A phenylalanine on a helix near the target's C-terminus offers its aromatic ring to a binder, with aliphatic side chains beside it and arginines around the edge of the site. The target is an AMP-binding enzyme C-terminal domain-containing protein from Physalacriaceae, and its partner is a helical minibinder of 71 residues.

Target sequence: MNTFDPDRAKLSEEVETIIYTHPGQYVREVVVAGVSAGTSRNRHEKLLRAWIVLSKAGEKAGDPAVVDALRRWTERNLVKSKWLHGGIEVVGEFPESSNGKTLRRVLVDDYERRVGVFLKGKL

Starting binder: SPFVRMLEKMTIVELIDYGMKLAEKLRRLERQGGDKKEIERLRRQLRPVERVLRRKIREEEEEEEEEEENQ

Every structure described here, and every gain, loss or lack of change, is a computed estimate rather than a measurement.

At the start, the binder's second helix lays Met20 against that ring, Phe118, and against target Tyr111, Arg114 and Val115. On the same binder helix, Ile16 meets target Val115 and Leu119, Val13 rests on target Gly86, and Asp17 pairs with target Arg49. The binder's third helix reaches from the target's tail to its loop at Thr39, Ser40 and Arg41.

The first round examines isoleucine 16 to phenylalanine together with glutamate 60 to aspartate. Predicted binding is greatly diminished. Binder Ile16 had fitted against two aliphatic side chains, while Glu60 had hydrogen-bonded to target Thr39 and leaned on Arg41. The variant cannot be placed reliably on the target, so there are no new contacts to read, and either substitution could be responsible. Neither is kept.

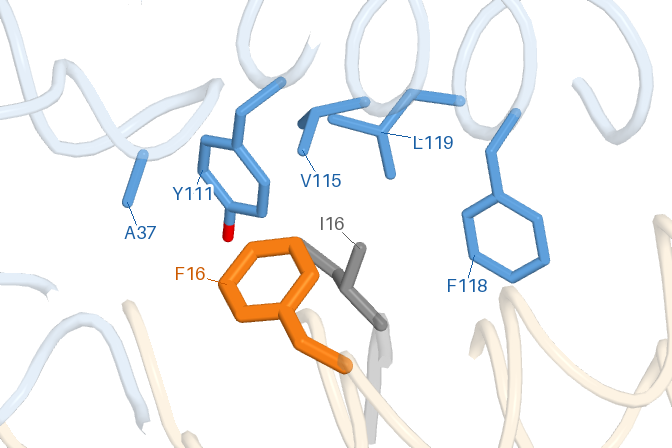
Isoleucine 16 to phenylalanine, with the old side chain in gray, the new one in orange, and target residues including Val115, Phe118 and Leu119 in blue. These views use one predicted model apiece and draw its polar contacts as dashes; the text goes by what most predictions agree on, which may be fewer bonds.

Isoleucine 16 to phenylalanine, now with glutamate 63 to aspartate: a far worse binder by prediction. Again no dependable pose emerges. Binder Glu63 had only grazed target Arg41, so suspicion falls on the phenylalanine common to both rounds. A rigid ring may be too bulky for the space against target Val115 and Leu119, although it is never tested alone. The starting design remains the running best.

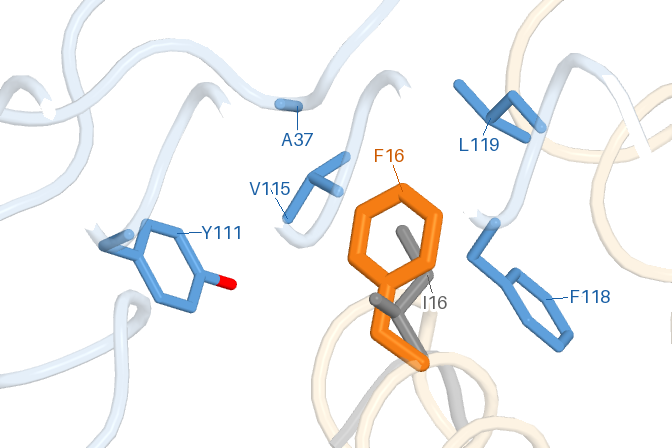
Isoleucine 16 to phenylalanine among target Ala37, Tyr111, Val115, Phe118 and Leu119.

When glutamate 64 to asparagine is introduced into the running best, modelled binding holds steady. The glutamate had lain against target Ser40 and hydrogen-bonded to it, whereas the shorter amide only brushes Ser40, Arg41 and Arg43. That bond seems to be worth little, as is common where water can compete, and the substitution is not retained.

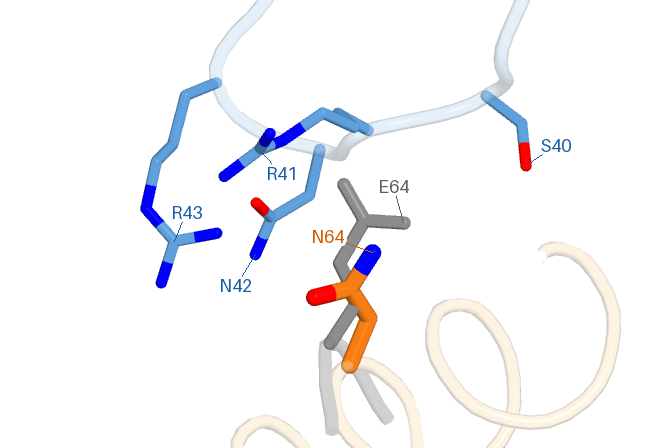
Glutamate 64 to asparagine beside the target loop from Ser40 to Arg43.

The computed interaction between the target and the glutamate 67 to histidine variant is essentially unaffected. A salt bridge to target Arg41 disappears and the histidine finds no lasting partner, while binder Ile12 gains a contact with target Thr39. The bridge may be dispensable, or the new packing may offset its loss. Glu67 stays.

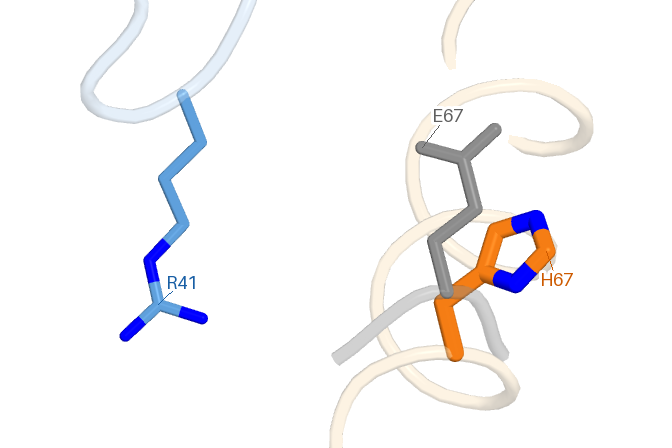
Glutamate 67 to histidine, shown with target Arg41.

With glutamate 63 to arginine and glutamate 64 to aspartate in place, the binder is expected to hold the target about as well as before. Arg63 gives up a faint contact with target Arg41, and Asp64 merely skims that arginine in place of the bond to Ser40. Even a charge reversal is tolerated, suggesting that this stretch of the binder contributes little. The pair is set aside.

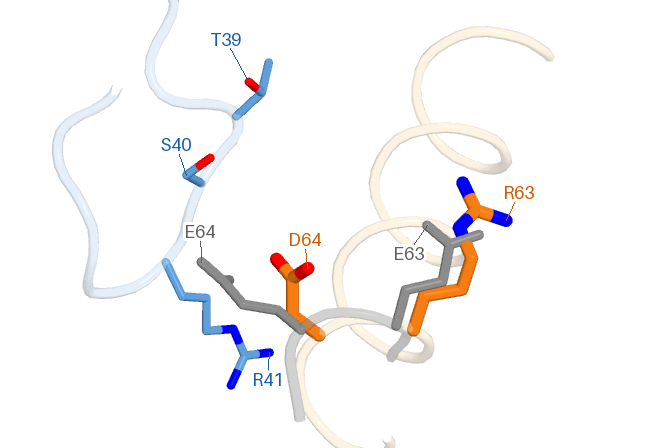
Glutamate 63 to arginine and glutamate 64 to aspartate near target Thr39, Ser40 and Arg41.

The sixth round examines glutamate 50 to tyrosine. Predicted binding is enhanced. The glutamate had rested against target Lys122; the tyrosine lies against Phe118, Gly121 and Leu123 and hydrogen-bonds to the Phe118 backbone. Binder Leu46 also gains contact with target Leu123, and binder Arg54 bonds to the backbone of target Gly121. Tyrosine probably suits this spot because its ring covers nonpolar surface while its hydroxyl can satisfy an exposed backbone group. This variant becomes the running best.

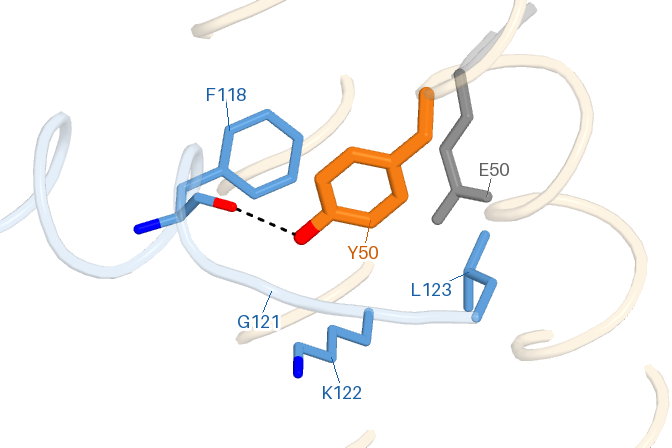
Glutamate 50 to tyrosine with target Phe118, Gly121, Lys122 and Leu123.

Leucine 53 to glutamate: a much poorer binder in the model. The leucine had packed against target Phe118, whereas the glutamate sits against Leu119. Binder Arg54 loses its bond to target Gly121, and a new contact between binder Glu64 and target Arg41 does not make up the difference. The likely cost is that of stripping water from a carboxylate and setting it on a nonpolar patch. Leu53 is retained.

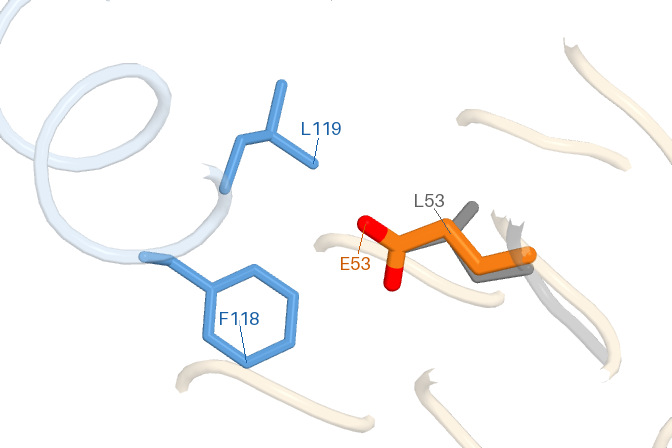
Leucine 53 to glutamate next to target Phe118 and Leu119.

For the variant combining leucine 46 to tryptophan with isoleucine 57 to glutamine, the predicted interaction suffers severely. Trp46 extends the leucine's contact with target Leu123 to Phe118 and Gly121, and Gln57 trades light contact with target Thr39 and Leu119 for a bond to the Gly38 backbone. Elsewhere, binder Ile16 reaches target Phe118 and Tyr50 bonds to the backbone of target Leu119, but binder Ala23 leaves Phe118 and Arg54 releases Gly121. The large indole may disturb its neighbors, though these contacts do not explain so steep a fall. Both substitutions are dropped.

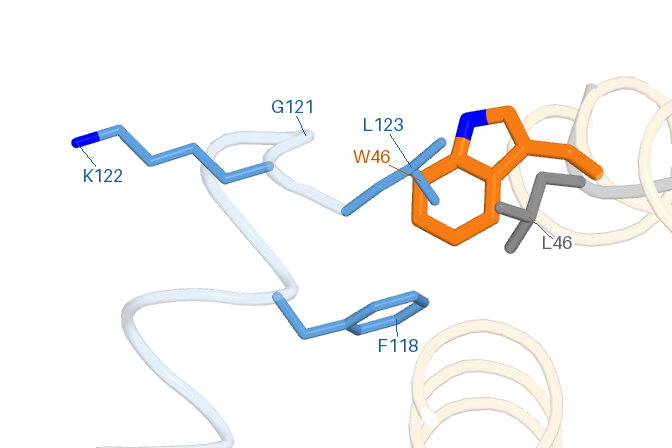
Leucine 46 to tryptophan beside target Phe118 and the tail from Gly121 to Leu123.

When arginine 47 to asparagine and glutamate 61 to arginine enter the running best, computed binding stays level. Binder Arg47 had touched target Leu123, and Glu61 had formed a salt bridge with target Arg41; neither replacement keeps a partner. The bond from binder Arg54 to target Gly121 goes too, so its loss alone is unlikely to explain the two preceding declines. The running best stands.

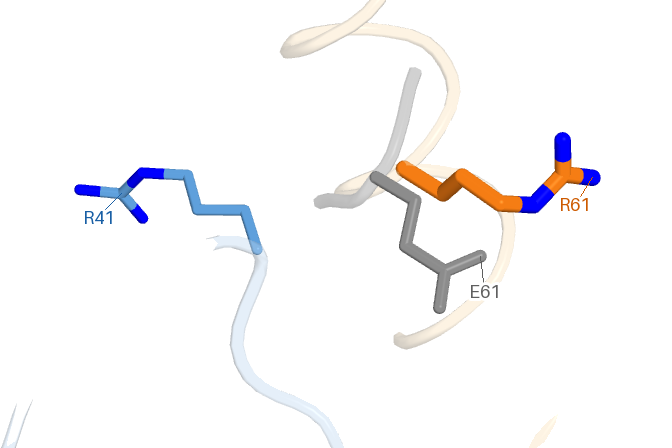
Glutamate 61 to arginine, shown with target Arg41.

With aspartate 17 to glutamate and glutamate 64 to methionine in place, the binder is predicted to bind less well. Glu17 keeps the salt bridge to target Arg49 and adds a hydrogen bond to Tyr111. Glu64, which in the running best pairs with target Arg43, gives way to a methionine that scarcely reaches Asn42. Earlier tolerance at position 64 hints that the longer acid at 17 fits poorly, but the lost bridge could also matter. Neither substitution is carried forward.

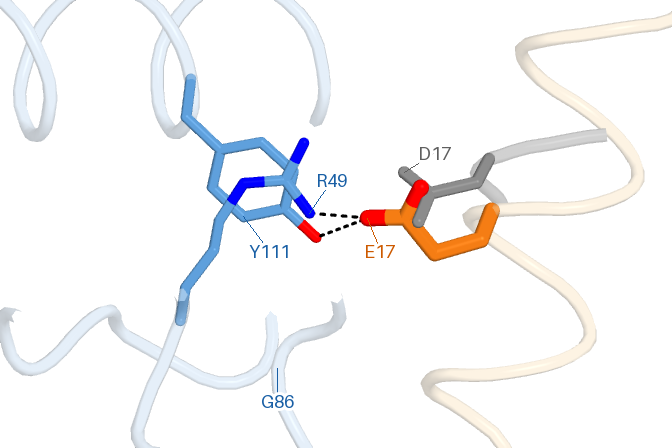
Aspartate 17 to glutamate among target Arg49, Gly86 and Tyr111.

The eleventh round examines glutamate 14 to aspartate with proline 48 to serine. Modelled binding is enhanced. Glu14 had no stable partner, but the shorter Asp14 forms a salt bridge with target Arg71. Position 48 makes no lasting contact in either form, though removing a proline may let the third helix fold more regularly. Binder Leu46 shifts from target Leu123 to Phe118, and Arg54 loses its bond to target Gly121. Either substitution could supply the gain, and both pass into the new running best.

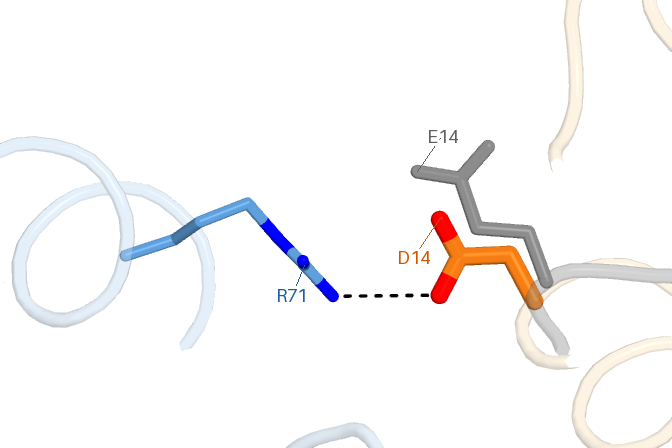
Glutamate 14 to aspartate, shown with target Arg71.

Glutamate 68 to aspartate: no appreciable change in predicted binding. The glutamate, near the end of the binder's third helix, has no regular partner, and the aspartate only grazes target Arg41 and Asn42. The position is probably too peripheral to matter, and Glu68 remains.

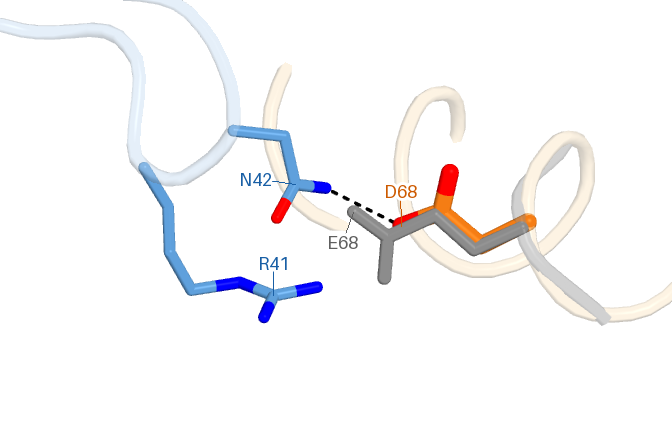
Glutamate 68 to aspartate near target Arg41 and Asn42.

When aspartate 17 to tyrosine and tyrosine 50 to tryptophan are introduced, computed binding declines sharply. Tyr17 cannot form a salt bridge and makes only glancing contact with target Arg49 and Ile88, and the bridge from binder Asp14 to target Arg71 also breaks. Trp50 covers target Phe118, Leu119 and Gly121 but lacks the tyrosine's backbone hydrogen bond. Extra aromatic surface seems a poor exchange for these polar links, although the blame cannot be divided. The pair is discarded.

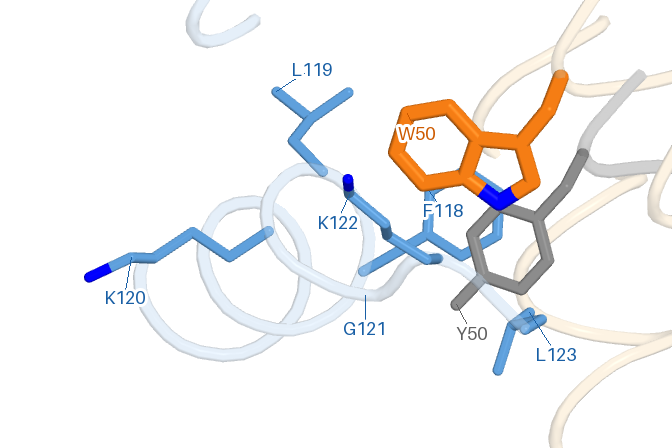
Tyrosine 50 to tryptophan along the target segment from Phe118 to Leu123.

The modelled interaction between the target and the variant carrying isoleucine 16 to methionine and alanine 23 to serine suffers. Met16 keeps target Leu119 but exchanges Val115 for Ala37, while Ser23 touches target Phe118 as the alanine did. A flexible chain may fit less snugly than branched isoleucine, or a hydroxyl may be unwelcome against the ring. The running best keeps Ile16 and Ala23.

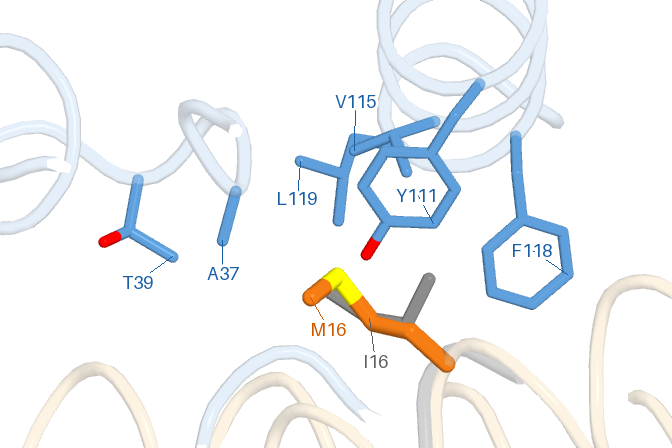
Isoleucine 16 to methionine among target residues including Ala37, Val115 and Leu119.

With glutamate 60 to glutamine in place, the binder is expected to bind much the same. The glutamate lies at the very edge of contact with target Thr39 and Ser40, whereas the amide hydrogen-bonds to both the backbone and the side chain of Thr39. Such bonds presumably just replace bonds to water. The substitution is not adopted.

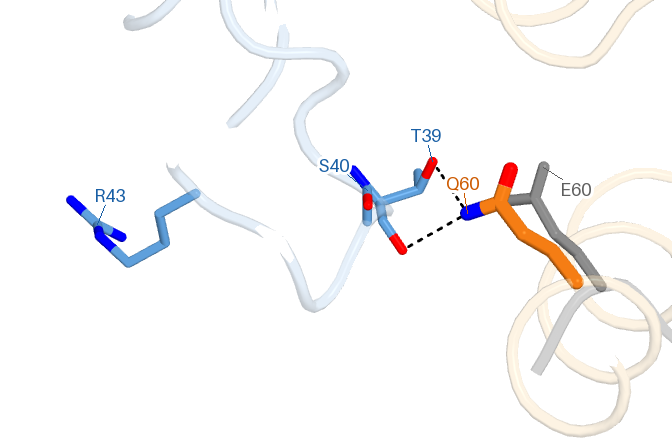
Glutamate 60 to glutamine beside target Thr39, Ser40 and Arg43.

The sixteenth round examines glutamate 68 to arginine. Predicted binding is unaffected. Neither side chain engages the target consistently, which agrees with the indifference of this position to aspartate, and the running best is unchanged.

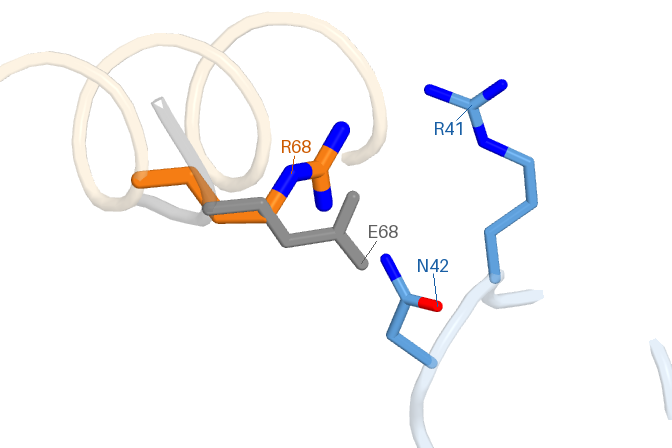
Glutamate 68 to arginine, shown with target Arg41 and Asn42.

The best design overall comes from the eleventh round and carries glutamate 14 to aspartate, proline 48 to serine and glutamate 50 to tyrosine. It is predicted to bind far better than the starting design, with a confidently modelled interface.

Final binder: SPFVRMLEKMTIVDLIDYGMKLAEKLRRLERQGGDKKEIERLRRQLRSVYRVLRRKIREEEEEEEEEEENQ

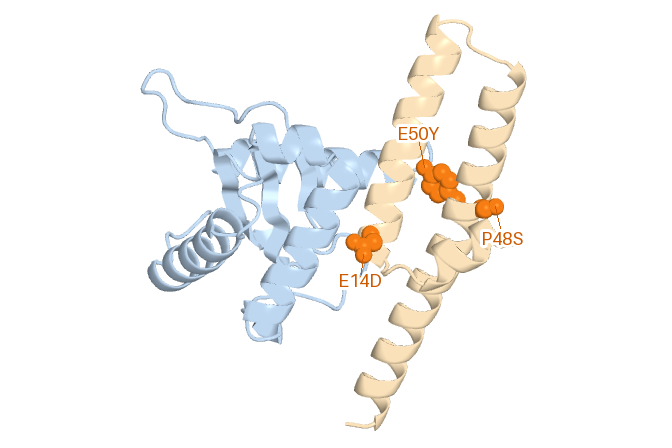
The final complex, with the target in pale blue, the binder in pale orange, and the side chains that differ from the start as orange spheres.

The predictions favor a binder that surrounds target Phe118 with well-fitted nonpolar side chains, here Met20, Ala23 and Leu46, with branched Ile16 against target Val115 and Leu119 and leucine kept at 53. At binder position 50 they favor tyrosine, which supplies both ring packing and a backbone hydrogen bond. Beside this core, they favor short acids at 14 and 17 facing target Arg71 and Arg49, and possibly a third helix free of proline. Binder Val13 on target Gly86, and Ile12 and Ile57 on target Thr39, complete the packing.

The clearest thing to avoid is a negative charge at binder position 53. Larger aromatics at 16, 17, 46 or 50, methionine at 16, glutamate at 17 and polar residues at 23 or 57 are also suspect, though each appears only in a paired substitution. From position 60 onward, polar contacts with the target loop mostly come and go with little computed effect, so the predictions reward care around the phenylalanine and the two flanking salt bridges far more than added bonds at the rim.